# Fitting a minibinder to a grass protein

The target is a reverse transcriptase zinc-binding domain-containing protein from the Paniceae grasses, possibly just one domain of it.

Target sequence: MLRRRKKFLQEGYNCVLCQDGIEETVEHLFFDCPTSVSRWFALGITWSANANIHQKIYIAKQGFGQPFFMEIFLIGAWCIWKERNGLIFDNKVPCIATWKTSFKSEVADHLIRIKQNLHPSISQWLHAL

Starting 81-residue minibinder: MEELYREEDGDFKFFVFREDDDDDDDDDDDDKRASLIIVIKKGDRILFDRAYSAKAKYLTDAQKNQAIQIFKLVRDFRKEQ

Computed backbone of the complex, before any changes:
């Protein structure tokens, strides 16, 4: 007997974003899930295979090549988590176009927390997305 | 507002709070809302602050713990910079 909403709120449940029968862990949700990988790829971010989480982030930071990578990672993860929650709790179908629009809005709202000298490069980066 | 989690490491501070909506719709609490609030600071500077609002019944210990784990990932890398 499945109780979908309650079971998705407990440890050991399968990822709802990919529906591949893979347990939802932090590593799967943010780094391995094909749905999440597509969101990161839209930002120009890819994760190294066979690396632990810290190594994945470190390598991606070096490849990103701009000083605001960690802000982008934080907001990207936040947006992925909200998209996952929207599917579980509100039956909102994941959509990459909607996700990108939301991500851009979240970055714009976050600029007040980022050093002002980075704002022009962030804005240029956002417009290229 | 209730503090759910606090971590300090040098001048980095990581907080998770819960704020219940005090709207008094008393029917049976199924529609009550709450917010999970995440704050990351370095010294006096706020590096990240966001609130996630949901029905209070969905903000379980599991959801709180997942949010904590996500944002712990960033703490270690910001400390190294």
């Amino acid at each position: 007997m499945l109780r979908r909403r309650k079971k998705f709120l407990q440890e050991g449940y399968n990822c709802v974003l990919c529906q591949d029968g893979i347990e939802e862990t932090v590593e799967h949700l943010f780094f391995d899930c094909p749905t999440s990988v597509s969101r990161w790829f839209a930002l120009g971010i890819t994760w190294s295979a066979n690396a632990n989480i810290h190594q994945k982030i470190y390598i991606a930071k070096q490849g990103f090549g701009q000083p605001f990578f960690m802000e982008i990672f934080l907001i990207g993860a936040w947006c992925i988590w909200k998209e996952r929650n929207g599917l579980i709790f509100d039956n909102k179908v994941p959509c990459i176009a909607t996700w990108k629009t939301s991500f851009k809005s979240e970055v714009a709202d976050h600029l007040i927390r980022i050093k002002q000298n980075l704002h022009p490069s962030i804005s240029q980066w956002l417009h290229a997305l | 507002m209730e503090e759910l989690y606090r971590e300090e490491d040098g001048d980095f501070k990581f907080f998770v709070f819960r704020e219940d909506d005090d709207d008094d719709d008393d029917d049976d609490d199924d529609d009550k809302r709450a917010s999970l609030i995440i704050v990351i600071k370095k010294g006096d500077r706020i590096l990240f602050d966001r609130a996630y609002s949901a029905k209070a019944k969905y903000l379980t210990d599991a959801q709180k713990n997942q949010a904590i784990q996500i944002f712990k990932l960033v703490r270690d890398f910001r400390k190294e910079q």

The design meets a largely helical surface with its fourth strand and its helix. Along the strand, F48, R50 and Y52 gather around the target's W78, with R50 also pairing with target E106. From the helix, I70, L73, V74 and F77 cover a hydrophobic stretch that includes the target's F30, I53, M70 and L74.

All structures and binding outcomes here come from computer prediction, and none has been measured. Each variant is compared with the parent, the best design so far, and its changes carry forward only if it improves on that parent.

## 1. D49->E, Y52->H, T60->R

These changes are predicted to be strongly deleterious. E49 keeps the salt bridge to target R113 and H52 still meets the target's W78 and W81, but loop residue 60 lets go of target L9. The binder's F71 also loses target L74 and W78, suggesting that the damage spreads to the helix's hydrophobic packing.

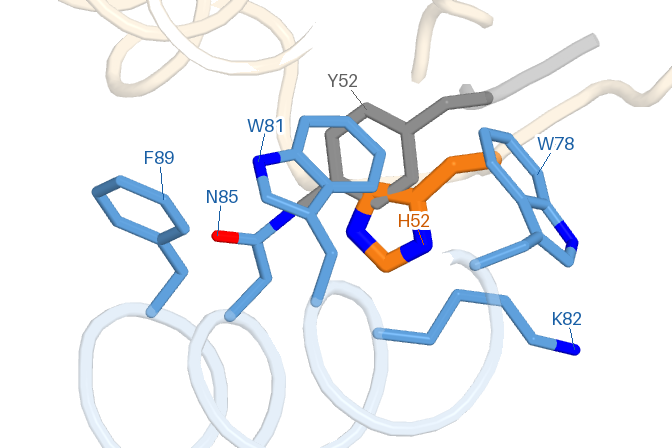
Y52->H, with the old side chain in gray, the new in orange, and target residues including W78, W81 and N85 in blue. Only one of the repeated predictions is pictured each time, with dashes for its possible hydrogen bonds; the text follows the consensus of the predictions, so the two can differ.

## 2. I46->Q, F48->W, D49->W

The prediction for this strand variant is neutral. The larger W48 keeps its neighbors and adds target I75, while Q46 and W49 only graze target R113, ending the salt bridge. Extra packing may offset those losses.

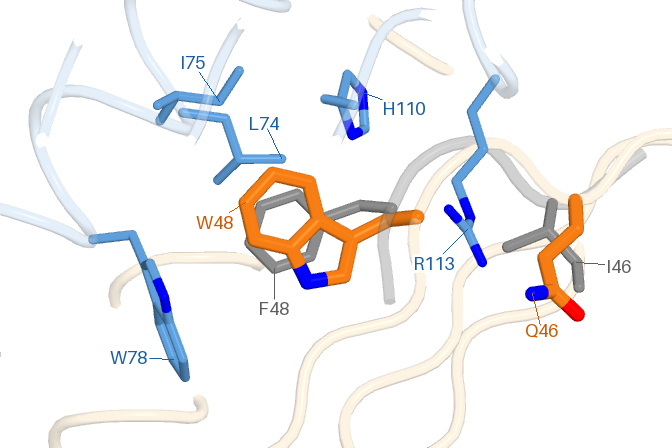
F48->W and I46->Q beside target L74, I75, W78, H110 and R113.

## 3. F48->E, Y52->L

Replacing both aromatics is predicted to be deleterious. E48 hydrogen-bonds to target H110 but gives up target W78, and L52 no longer reaches target N85. A carboxylate beside the target's nonpolar L74 is a plausible cost, though neither change is tested alone.

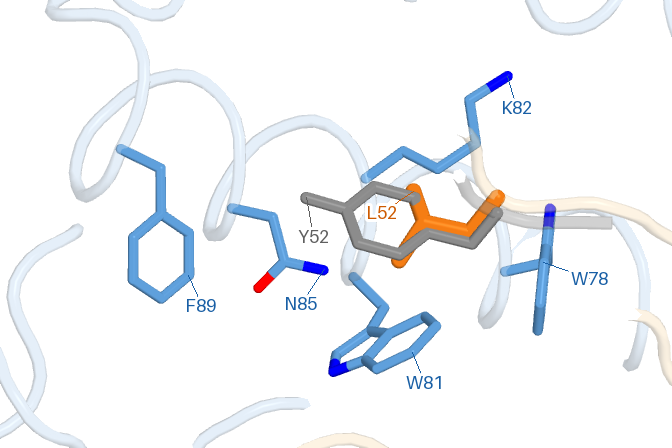
Y52->L near target W78, W81 and N85.

## 4. I40->T, R50->G, I70->L

This trio is predicted to be strongly deleterious. No reliable bound arrangement emerges, so the new contacts are unknown. Glycine removes a side chain that lay against target W78 and H110 and paired with target E106, and it generally destabilizes strands. The other changes could also contribute.

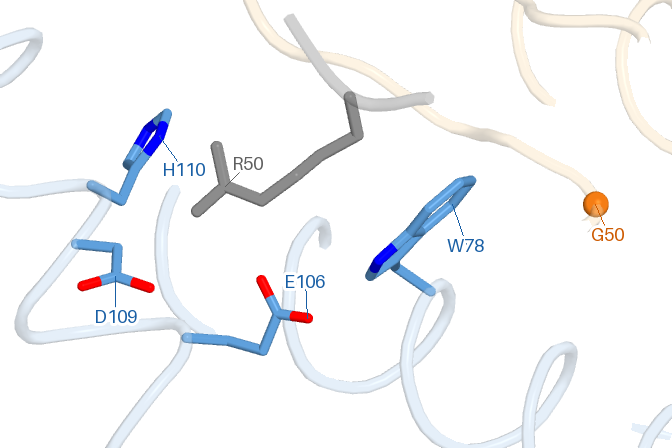
R50->G laid onto the parent's pose, with target W78, E106, D109 and H110.

## 5. I46->V, V74->I

These conservative swaps come out neutral in the prediction. V46 still rests on target R113. In the helix, I74 keeps target L74 but loses target M70 and F73, while the binder's L73 picks up target V26, perhaps in compensation.

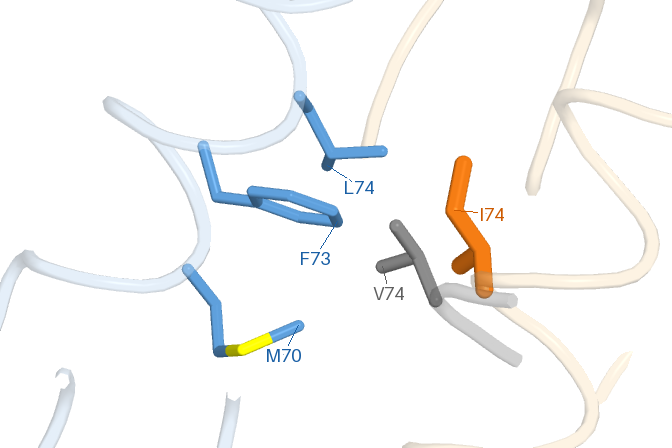
V74->I with target M70, F73 and L74.

## 6. R50->S, Q69->L, F77->Q

A deleterious effect is predicted here. S50 hydrogen-bonds to target W78 but cannot reach the target's E106 or H110. Q77 puts a polar amide against target I57 and M70 and loses target Y58. Closer packing of L69 on target V26 apparently does not make up the difference.

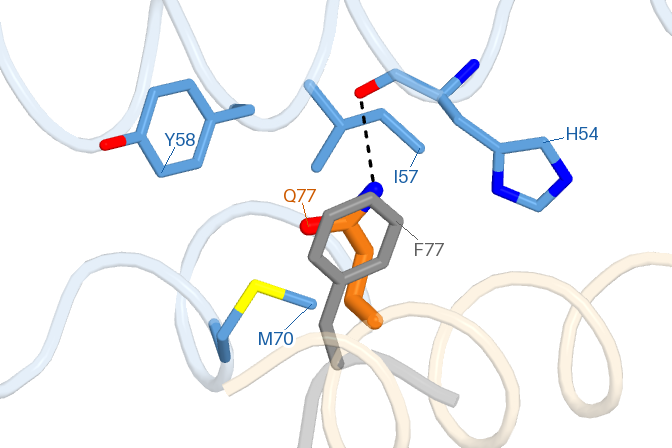
F77->Q among target H54, I57, Y58 and M70.

## 7. I38->V, R50->M, Q63->F

Together, these are predicted to be neutral. The shorter V38 draws back from target W78, while M50 stays on it and gives up the salt bridge. In the helix, F63 trades hydrogen bonds to target R84 and N85 for packing that extends to target L9 and W81. Nonpolar contact seems able to replace some polar pairing.

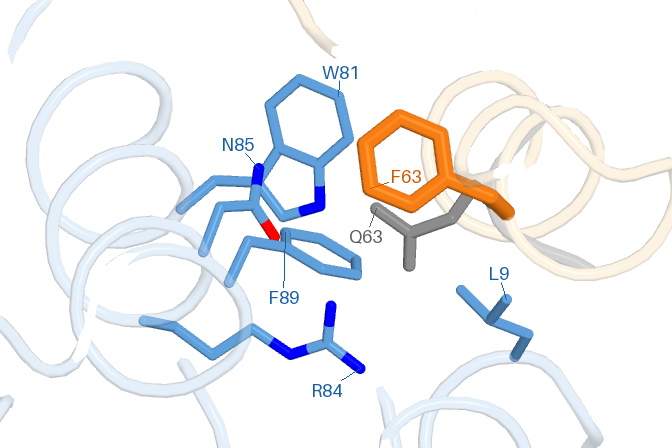
Q63->F beside target L9, W81, R84, N85 and F89.

## 8. R45->K, Y52->F

This pair is predicted to be deleterious. K45 loses arginine's hydrogen bond to the backbone of target R113 and its contact with target K115. F52 keeps all of tyrosine's packing partners, but the binder's R50 slips off target H110. A looser hold along the strand may be the cause.

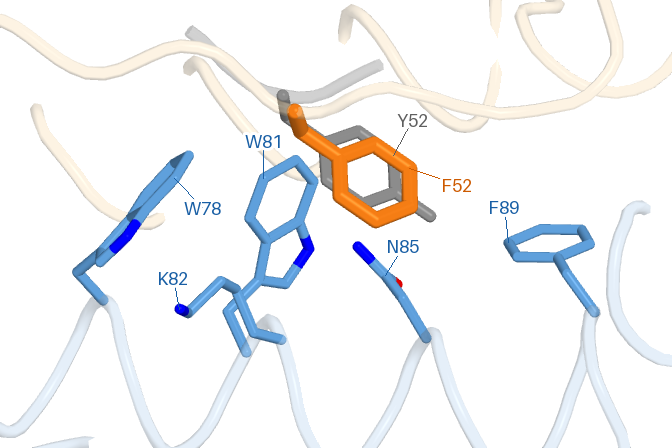
Y52->F facing target W78, W81 and N85.

## 9. R45->L, F77->L

The two leucines are predicted to be neutral. L77 retains target H54 and I57 but loses target Y58 and M70, while the binder's Q81 gains a hydrogen bond to target K61. L45 forfeits the backbone bond to target R113, so losing that bond is not always costly.

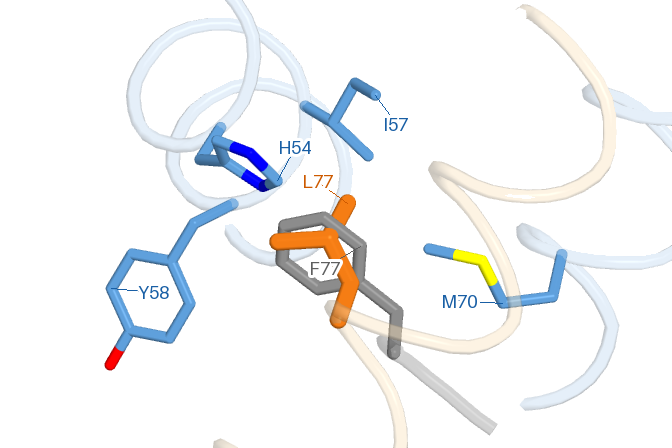
F77->L with target H54, I57, Y58 and M70.

## 10. A54->T, N65->D, E80->R

This variant is predicted to be beneficial and becomes the parent. None of the old side chains touched the target steadily. Now T54, on the strand, brushes target F89 and D90, and D65, on the helix, brushes target R5 and V26. R80 has no lasting partner.

Such faint contacts do not explain the gain, which may be indirect. The binder's R33 finds a salt bridge with target D90 and its I38 reaches target W81, although hydrogen bonds along the fourth strand are lost.

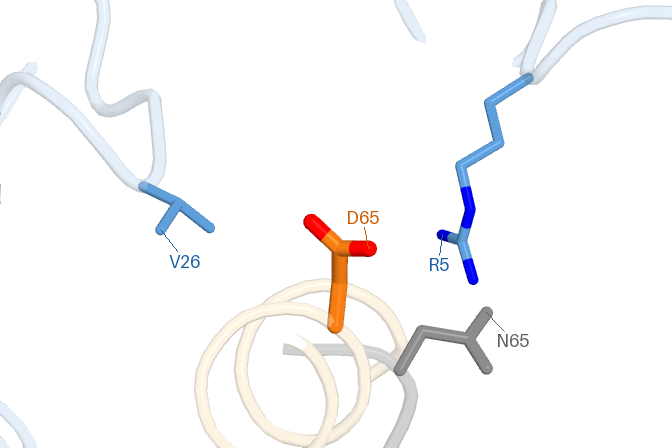
N65->D near target R5 and V26.

## 11. A51->P, I70->F

On the new parent, these changes are predicted to be strongly deleterious. P51, like alanine, hardly meets target W78, but proline lacks a backbone NH and fits strands poorly. The bulkier F70 keeps target F30 and A77 while exchanging target F73 for L74. Either change could explain why the binder's Y52 loses its hydrogen bond to target N85.

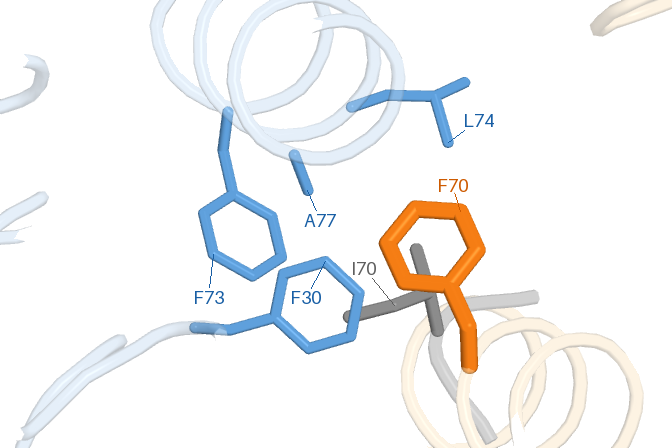
I70->F among target F30, F73, L74 and A77.

## 12. R50->M, Y52->L, I70->F

The predicted effect is strongly deleterious. The binder shifts, with M50 losing salt bridges to target E106 and D109, and L52 losing the hydrogen bond to target N85. Both still lie against target W78, which F70 now touches too. Lost polar bonds and crowding are both possible causes.

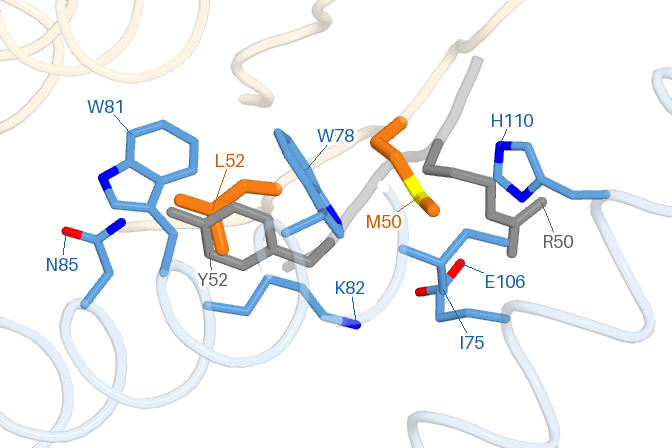
Y52->L and R50->M with target W78, W81, N85, E106 and H110.

## 13. L36->K, F48->Y, Y52->M

This combination is predicted to be strongly deleterious, and the binder cannot be placed with confidence. In the parent, L36 on the third strand touches target W81, F48 sits against target L74 and I75, and Y52 bonds to target N85. Adding a charge and a hydroxyl to those nonpolar contacts probably carries a cost.

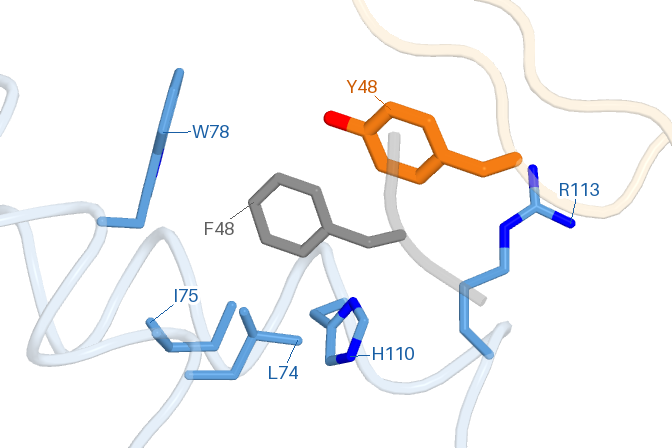
F48->Y laid onto the parent's pose, near target L74, I75, W78 and H110.

## 14. Q66->I, A67->M, F77->L

These helix changes are predicted to be deleterious. I66 keeps glutamine's neighbors but cannot hydrogen-bond to target E24 and W81. M67 extends to target W78, and L77 loses target Y58. The binder moves, breaking its R33 salt bridge with target D90. Since F77->L was tolerated in variant 9, the other two changes are likelier causes.

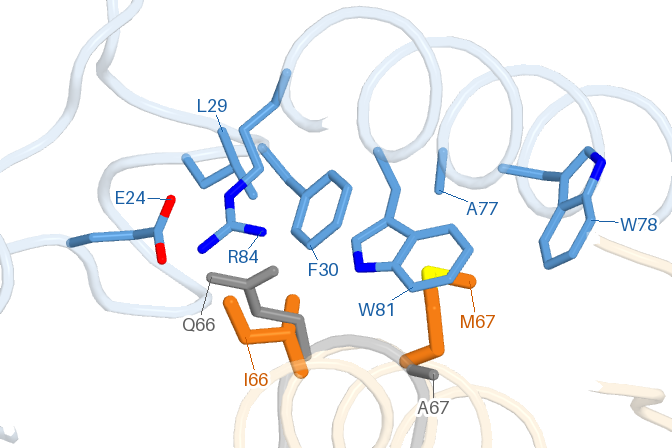
Q66->I and A67->M beside target E24, L29, F30, W78 and W81.

## 15. R50->M, Y52->L

The pair is predicted to be beneficial, and both changes carry forward. The binder settles into a different position. M50 leaves arginine's salt bridges behind to lie against target E71, L74, I75 and H110. L52 moves from target K82 and N85 to target L74, still touching target W78.

These aliphatic side chains seem to suit the hydrophobic patch around target L74. Variant 12 differs only by I70->F, which singles out that change as the spoiler there.

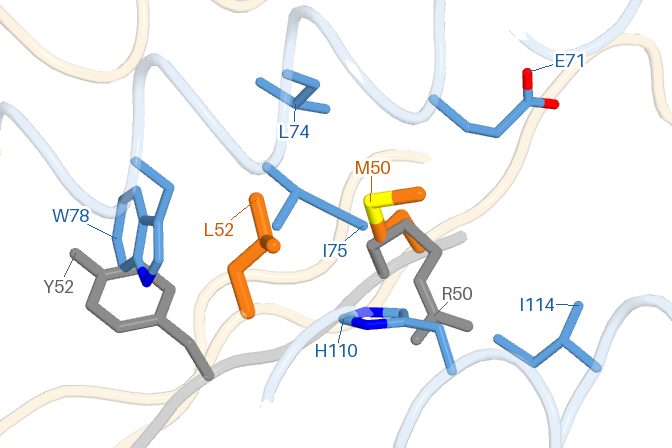
R50->M and Y52->L, with the old binder laid onto the new pose, beside target E71, L74, I75, W78 and H110.

## 16. L36->K, A51->F, R80->M

The prediction is strongly deleterious, with no dependable docking position. In the parent, L36 rests on target W78, the backbone of A51 bonds to target H110, and R80 has no steady contact. Lysine may disturb the packing and phenylalanine may crowd the backbone bond. L36->K also appears in variant 13, making it a suspect.

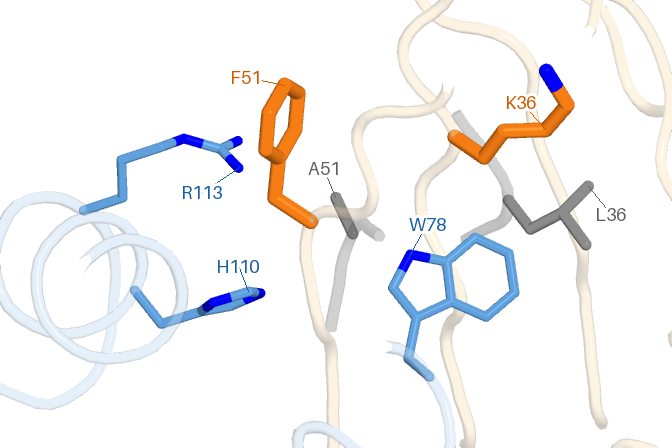
A51->F and L36->K laid onto the parent's pose, with target W78, H110 and R113.

## 17. I70->F, L73->I

This helix pair is predicted to be strongly deleterious. F70 leaves target F30 for target L74 and A77. I73 keeps target I53 but loses the target's F31, I57 and F73, and the shifted binder pulls its L36 off target W78. Both replacements are hydrophobic, so shape is the likely problem.

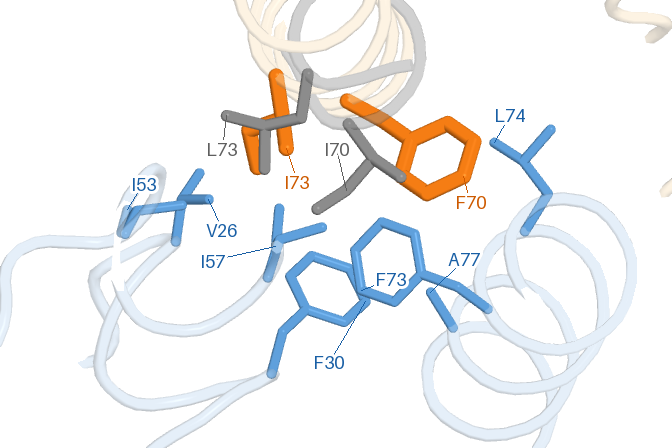
L73->I and I70->F among target F30, I53, I57, F73, L74 and A77.

## What this target wants

The best design is variant 15, which carries R50->M, Y52->L, A54->T, N65->D and E80->R. Together, these are predicted to be strongly beneficial relative to the start.

Final sequence: MEELYREEDGDFKFFVFREDDDDDDDDDDDDKRASLIIVIKKGDRILFDMALSTKAKYLTDAQKDQAIQIFKLVRDFRKRQ

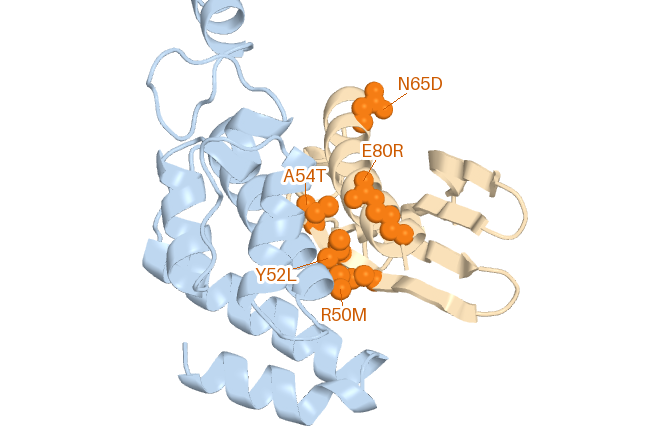
The final complex, with the target in pale blue, the binder in pale orange and the changed side chains as orange spheres.

The predictions favor a nonpolar sheet face over the target's L74, I75 and W78, built from binder L36, an aromatic at 48, and M50 with L52. That last pair helps when introduced together, whereas variants containing just one, alongside other changes, show no gain.

On the binder's helix, they favor closely fitting aliphatic residues: I70 against target F30, L73 against target F31 and I53, and valine or isoleucine at 74. Position 77 appears to prefer a hydrophobic side chain near target I57. Polar contacts border this core, with binder Q66 bonding to target E24 and W81, binder K55 and K57 pairing with target D90, and binder R78 with target E71. The binder's T54, D65 and R80 are favored as a group.

The clearest thing to avoid is phenylalanine at binder position 70. With less certainty, because the changes come bundled, the predictions also disfavor a charge at 36 or 48, glycine or proline in the middle of the fourth strand, and loss of hydrogen bonding at 66.